Q: A methionine, flexible and hydrophobic, sits on a strand at this site on a bacterial Cupin 2 conserved barrel domain-containing protein. What suits a nanobody to the surface around it?

The target is MTAQTLTDSPQRAEQKRADLSGTPNMEVIASIVELKPGQSSNLHVHHGVEAFHVLQGAMVQAPGKDAAMMPTGLTGLNLRDVQHGSFKVVGDVPLKLFTVHVVDKNAPLYDFVK

The starting nanobody is QVQLQESGGGLVQAGGSLRLSCAASGSISSFLAGGWYRQAPGKEREFVAAIERTGRIVYRDSVKGRFTISRDNAKNTVYLQMNSLKPEDTAVYYCAAYGDVRARLHTYWGQGTQVTVSS

Folding the sequences together gives this model.
Amino acid sequence: MTAQTLTDSPQRAEQKRADLSGTPNMEVIASIVELKPGQSSNLHVHHGVEAFHVLQGAMVQAPGKDAAMMPTGLTGLNLRDVQHGSFKVVGDVPLKLFTVHVVDKNAPLYDFVK
Amino acid sequence: QVQLQESGGGLVQAGGSLRLSCAASGSISSFLAGGWYRQAPGKEREFVAAIERTGRIVYRDSVKGRFTISRDNAKNTVYLQMNSLKPEDTAVYYCAAYGDVRARLHTYWGQGTQVTVSS
């Protein structure tokens, strides 16, 4: 496994990985992401696309914003090199996501914005 | 364009009850969730309750057991039954609806309805 994780621990559980057929340097990574109350996702980009689906909604709070629900059933795309994912899980329930990344093999999966 | 209209606010004595309603109109036929927030003077707006399209319900801890959120899908309306009201529940209550617009979460807000709980 050559994958790199956002936090290297239970937040992202890789489920499957495969080379993307027809490309020399891209791969597909499917994961379950769980952020417990109090855990944060920091602003980042991917070197490829991420599709996500919210398996279990939770309350989230971006810096400088009111807490808001990220609802179960939300589907989204985070496109190559577009900044996203700055929030903390608040309230009592974890946020759970299914994610698929189609990304460059020779780059970190999460490239954090400083 | 989605519009949300709250009703049911008012003045009530401590220990009393009120039922808030939020009727949705406009071009969105379904939301991922509907809910309520409140804001007291001089305080930050805070989450109160939400009900997801799946039926899952989330409450702020301080209202659990006193408030009940529900919905009527045929009427596209979300309700908040507020029992055992306390002076600290005094606030403007805002309806919120959570839509998935162009693969992005969008939150729609009502204009608010005043709830005042006298001691």

A: That residue is target M69, with each chain numbered sequentially rather than by an antibody scheme. Every structure and verdict here comes from computation, not from measured binding.

Q: The first step is A103L, in the binder's CDR3. What happens?

A: A103 only grazes target T75 and G76. Predicted binding is essentially unchanged, so the start remains the current lead. Leucine reaches target L77, apparently to little benefit.

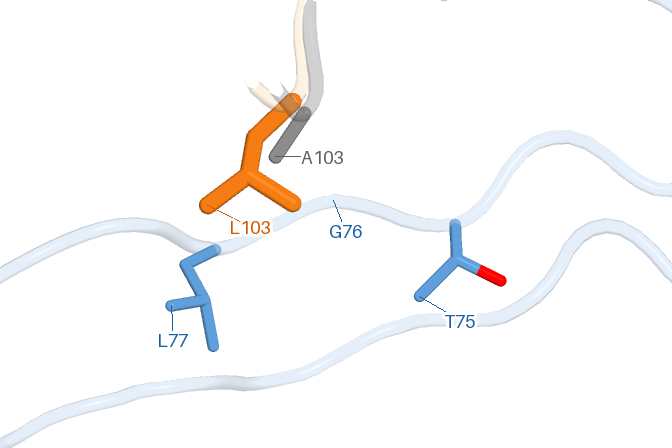
A103L beside target T75, G76 and L77, with the old side chain gray, the new one orange and target residues blue. Each close-up shows one of several predicted models, with close polar atoms joined by dashes; the text follows the consensus of the predictions, so the two can differ.

Q: What about L32V, R56Y and L105Q, one in each CDR?

A: L32 and L105 lie against target P71 and L74, L32 also meets G73, and R56 hydrogen-bonds to the target's G57 backbone. The calculation strongly disfavors the set and finds no reliable pose. Lost hydrophobic cover or hydrogen bonding could be responsible.

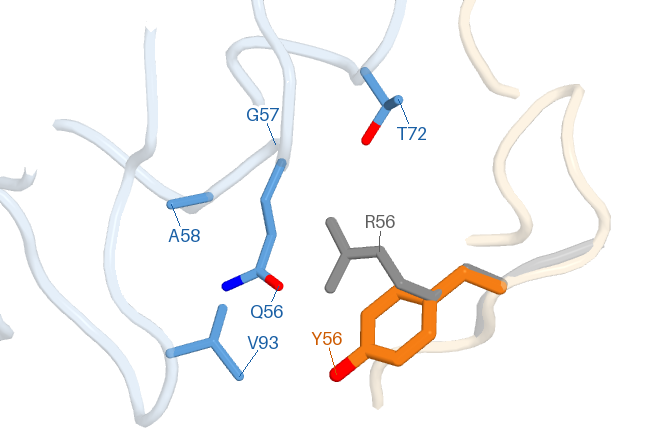
R56Y overlaid on the earlier pose, near target Q56, G57 and A58.

Q: And G99A with D100N, in CDR3?

A: G99 has no stable contact, while D100 rests on target L74. Predicted affinity rises, making this the current lead. N100 keeps that contact and hydrogen-bonds to the target backbone at G73 and T75, while binder Y37 bonds to M69's backbone. An amide can donate hydrogen bonds that a carboxylate cannot, a plausible reason, though G99A may contribute.

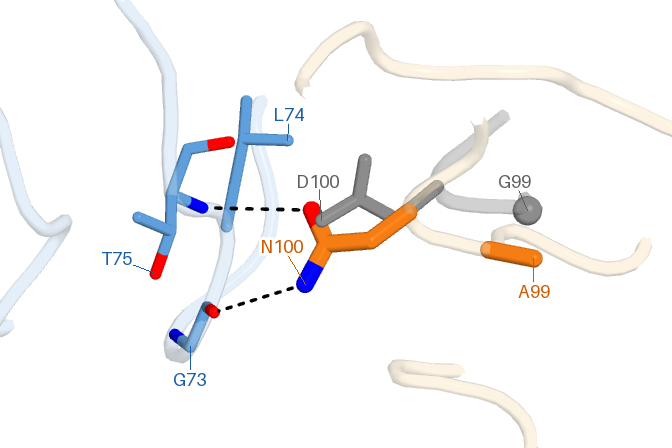
D100N and G99A with target G73, L74 and T75.

Q: What does V58F do in CDR2?

A: V58 lightly touches target M69. This swap is predicted to boost binding and is kept. The ring settles against target A58, M59, M69 and V93, probably filling space valine cannot. Binder F47 gains a backbone hydrogen bond and R60 a salt bridge, both with target D66, and R56 meets target Q56. The Y37 bond disappears, as do like-charge approaches of binder E44 and D61 to target D66 and D92.

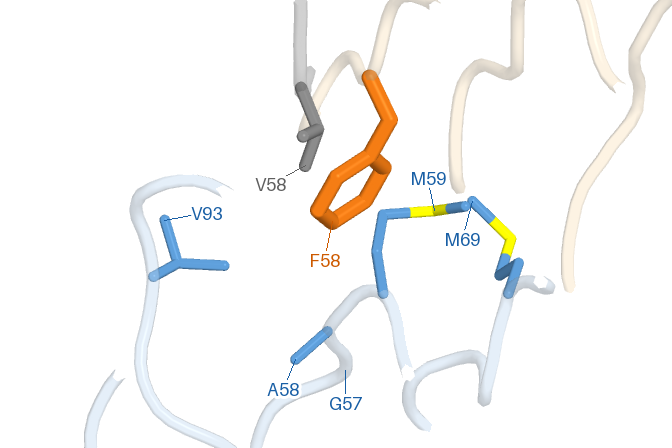
V58F among target A58, M59, M69 and V93.

Q: How do I57T, A103L and R104G fare?

A: I57 in CDR2 has no steady partner, A103 skims target T75 to L77, and R104 pairs backbones with target T75. The swaps are predicted to be tolerated, without gain, so the current lead stands. L103 packs and pairs backbones with target L77, but the bond from position 104 goes, as does R56's contact with target Q56. These changes may cancel.

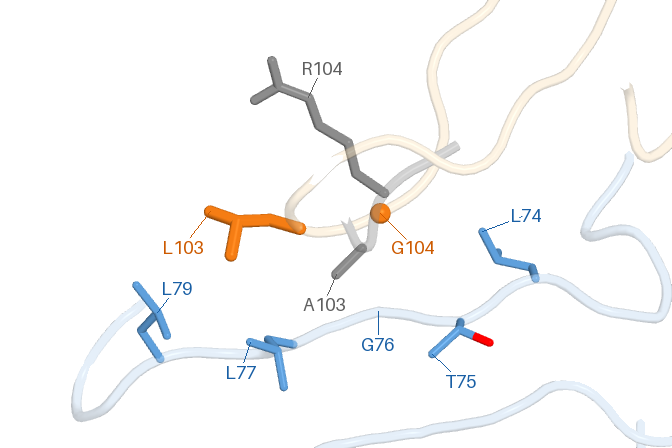
A103L and R104G along target L74 to L77 and L79.

Q: Suppose A103L comes with S30R, in CDR1?

A: S30 makes no lasting contact, and A103 again skims the target strand. Predicted binding is about the same, and neither swap is kept. L103 lies against target T75 and L77, seemingly adding little, while R30 finds no partner.

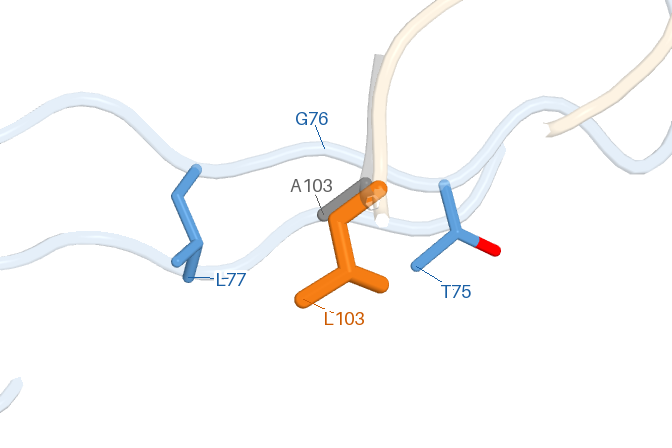
A103L beside target T75, G76 and L77.

Q: What of I57T and R104G with T107I, in CDR3?

A: Of the old residues, only R104 holds the target, through the T75 backbone. This step is favored by the calculation and becomes the current lead. G104 merely brushes target L74 and T75, and T57 and I107 have no steady contacts, so the interface does not explain the gain.

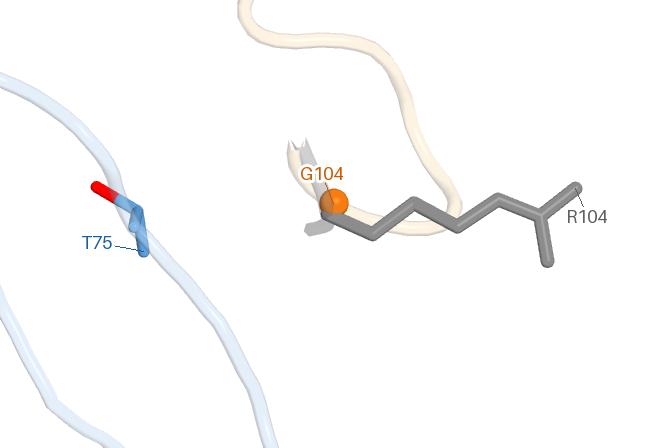
R104G beside target T75.

Q: And A50Y, in CDR2?

A: A50 sits against target M69. Predicted affinity falls sharply, and no dependable pose emerges. Tyrosine is probably too bulky for the space beside the methionine.

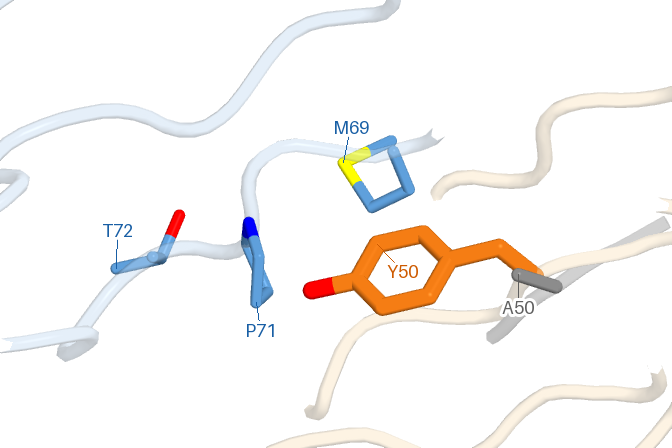
A50Y with target M69, P71 and T72.

Q: What happens with S30R, V101R and A103L together?

A: None of these positions steadily touches the target in the current lead. The combination is predicted to be advantageous and carries forward. L103 pairs backbones with target L77 and packs against L77 and L79, while neither arginine finds a partner. Binder A33 loses target M69, and F58 loses target V93. Leucine's fit along the strand may help, but earlier steps containing it were neutral, so it cannot take sole credit.

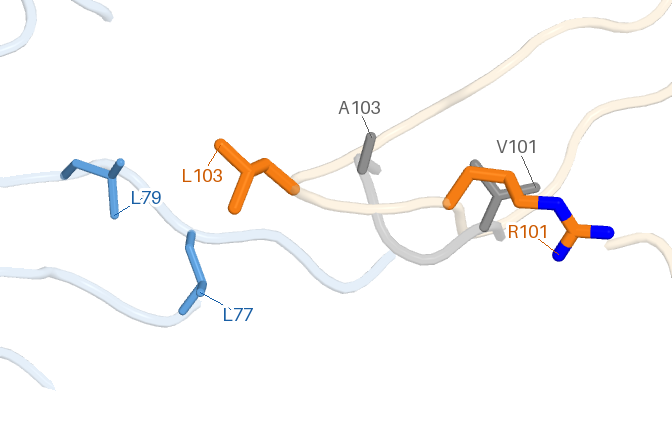
A103L and V101R with target L77 and L79.

Q: How about the reversions R30S and N100D, plus L103F?

A: R30 is unengaged, N100 bonds to target G73 and T75, and L103 holds target L77 and L79. Predicted binding is reduced, so the current lead stays. D100 retains target L74 and T75 but loses G73, F103 has no steady contact, and binder Y98 leaves target P71. A looser grip on the strand is the likely cause.

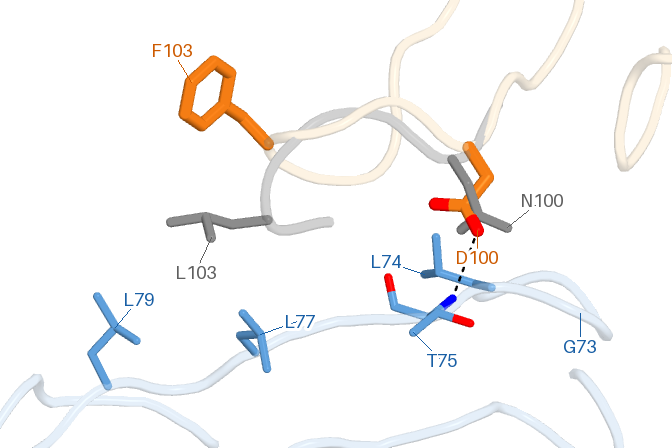
N100D and L103F with target G73, T75, L77 and L79.

Q: And R56G, L103D and L105I?

A: R56 bonds to target G57, L103 holds target L77 and L79, and L105 covers target P71 and L74. These swaps are predicted to diminish binding and are dropped. I105 keeps its partners, but G56 and D103 disengage. Binder Y98 loses target P71, while A33 regains target M69. Glycine has no side chain to offer, and aspartate probably suits the target's leucines poorly.

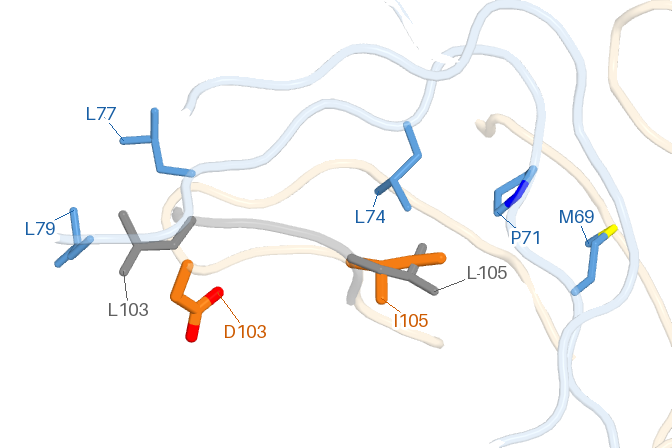
L105I and L103D with target P71, L74, L77 and L79.

Q: What do Y98W, N100W and L105F do in CDR3?

A: Y98 touches target M69 and P71, N100 bonds to target G73 and T75, and L105 covers target P71 and L74. The step is predicted to be highly damaging. W98 bonds to the target's M69 backbone and W100 lies along L74 to G76, but the asparagine's bonds vanish, and neither W98 nor F105 holds P71. Despite new contacts elsewhere, binder R60 loses its salt bridge and L103 loses target L77. The bulky rings may displace their neighbors.

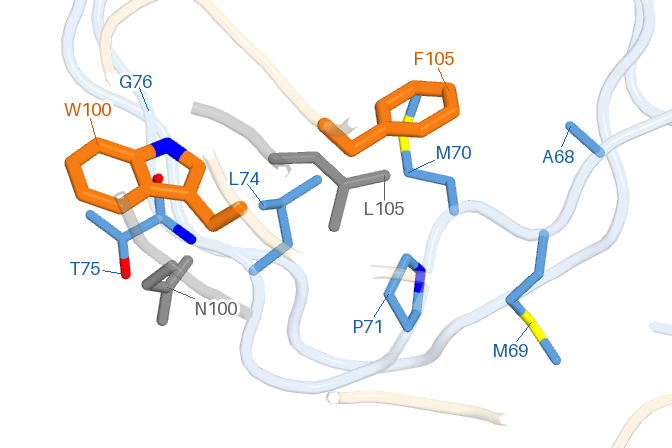
N100W and L105F near target M69, P71, L74 and T75.

Q: What about E52L with A99G?

A: E52 in CDR2 hydrogen-bonds to target T72's side chain and backbone, while A99 has no stable contact. Predicted binding is greatly reduced. The nanobody adopts a different pose, with L52 against target P71 and G73 and G99 still unengaged. Leucine cannot make glutamate's bonds, which may help set the orientation.

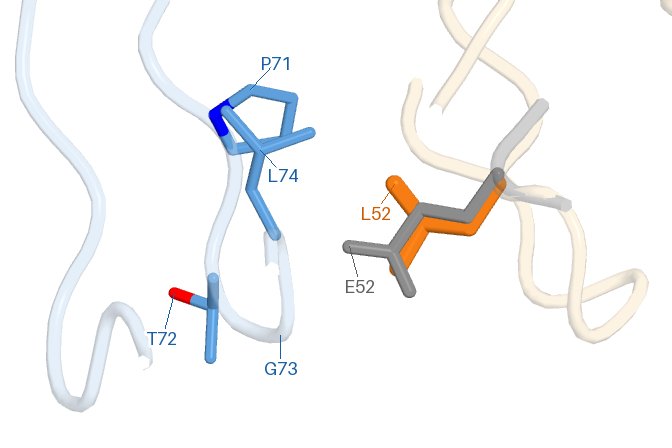
E52L near target P71, T72 and G73, with the old binder overlaid on the new pose.

Q: And E52S with N100Y?

A: E52 bonds to target T72, and N100 to target G73 and T75. The pair is heavily disfavored by the calculation, with no trustworthy pose. Serine may be too short and tyrosine too large to preserve those bonds.

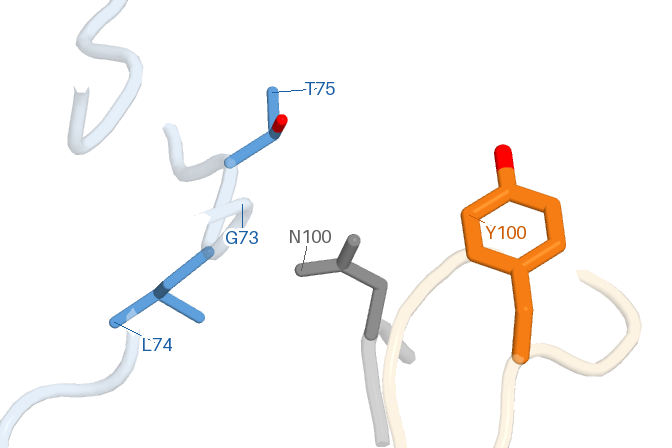
N100Y overlaid on the earlier pose, beside target G73, L74 and T75.

Q: How do L32Y, A50M and R56L turn out?

A: L32 covers target P71, G73 and L74, A50 meets target M69, and R56 bonds to target G57. Predicted affinity falls steeply. Y32 keeps only P71, M50 touches target M59 and M69, and L56 makes glancing contacts. Some contacts form elsewhere, but the framework's bonds to target D66 break. Crowding by the larger residues is one possible explanation.

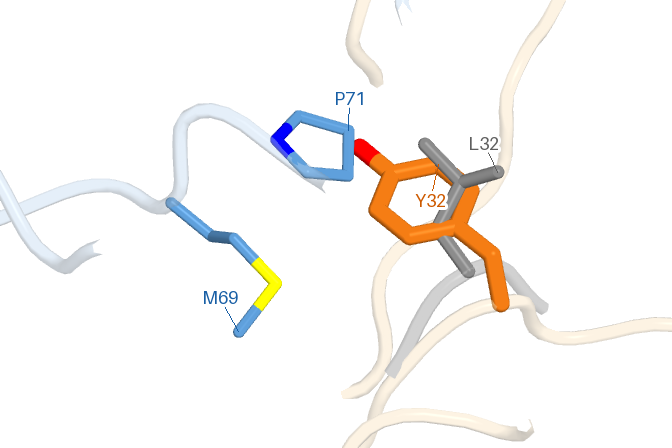
L32Y near target M69 and P71, with the old binder overlaid on the new pose.

Q: And Y98F, L103W and L105Y?

A: Y98 rests on target M69 and P71, L103 on target L77 and L79, and L105 on target P71 and L74. The swaps are predicted to diminish binding severely. Y105 keeps its partners and bonds to the target's M69 backbone, but F98 loses P71 and W103 disengages. Those losses probably outweigh the new bond.

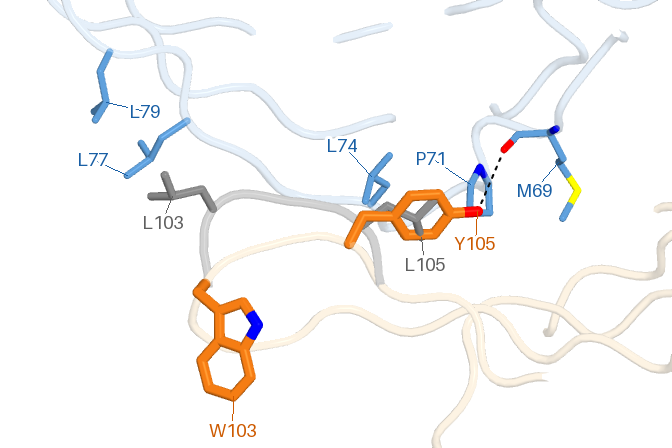
L105Y and L103W with target M69, P71, L74, L77 and L79.

Q: Which design comes out best?

A: The current lead, strongly favored over the start and with a confidently predicted interface, carries S30R, I57T, V58F, G99A, D100N, V101R, A103L, R104G and T107I.

Its sequence is QVQLQESGGGLVQAGGSLRLSCAASGSISRFLAGGWYRQAPGKEREFVAAIERTGRTFYRDSVKGRFTISRDNAKNTVYLQMNSLKPEDTAVYYCAAYANRRLGLHIYWGQGTQVTVSS

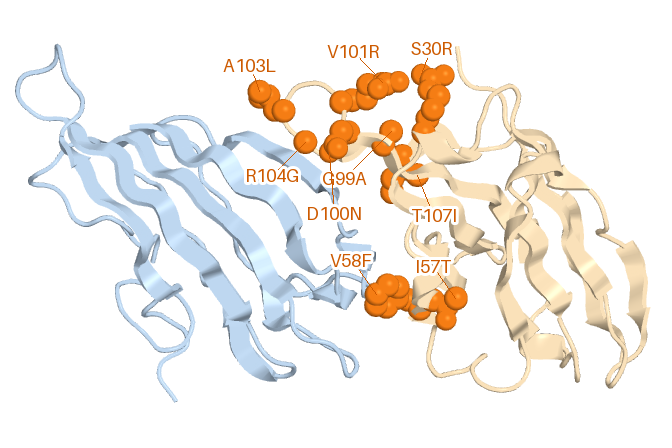
The whole final complex, with the target pale blue, the binder pale orange and side chains that differ from the start as orange spheres.

Q: So what does this target want from a binder?

A: The predictions favor fitted hydrophobic packing around target M69, with an aromatic ring at binder position 58 and a small residue at 50. Single swaps support both choices.

The rest is inferred from contacts and combined swaps. Binder L32 and L105 cover target P71 and L74, and Y98 spans target M69 and P71. At binder 103, leucine reaches target L77 and L79, where aromatics and aspartate lose contact. The favored polar pairings join binder E52 to target T72, N100 to the target's G73 and T75 backbone, R56 to its G57 backbone, and R60 to its D66.

The predictions argue against bulk at binder 50, aromatic replacements for N100 or the interface leucines, and trading those polar bonds for extra hydrophobic surface.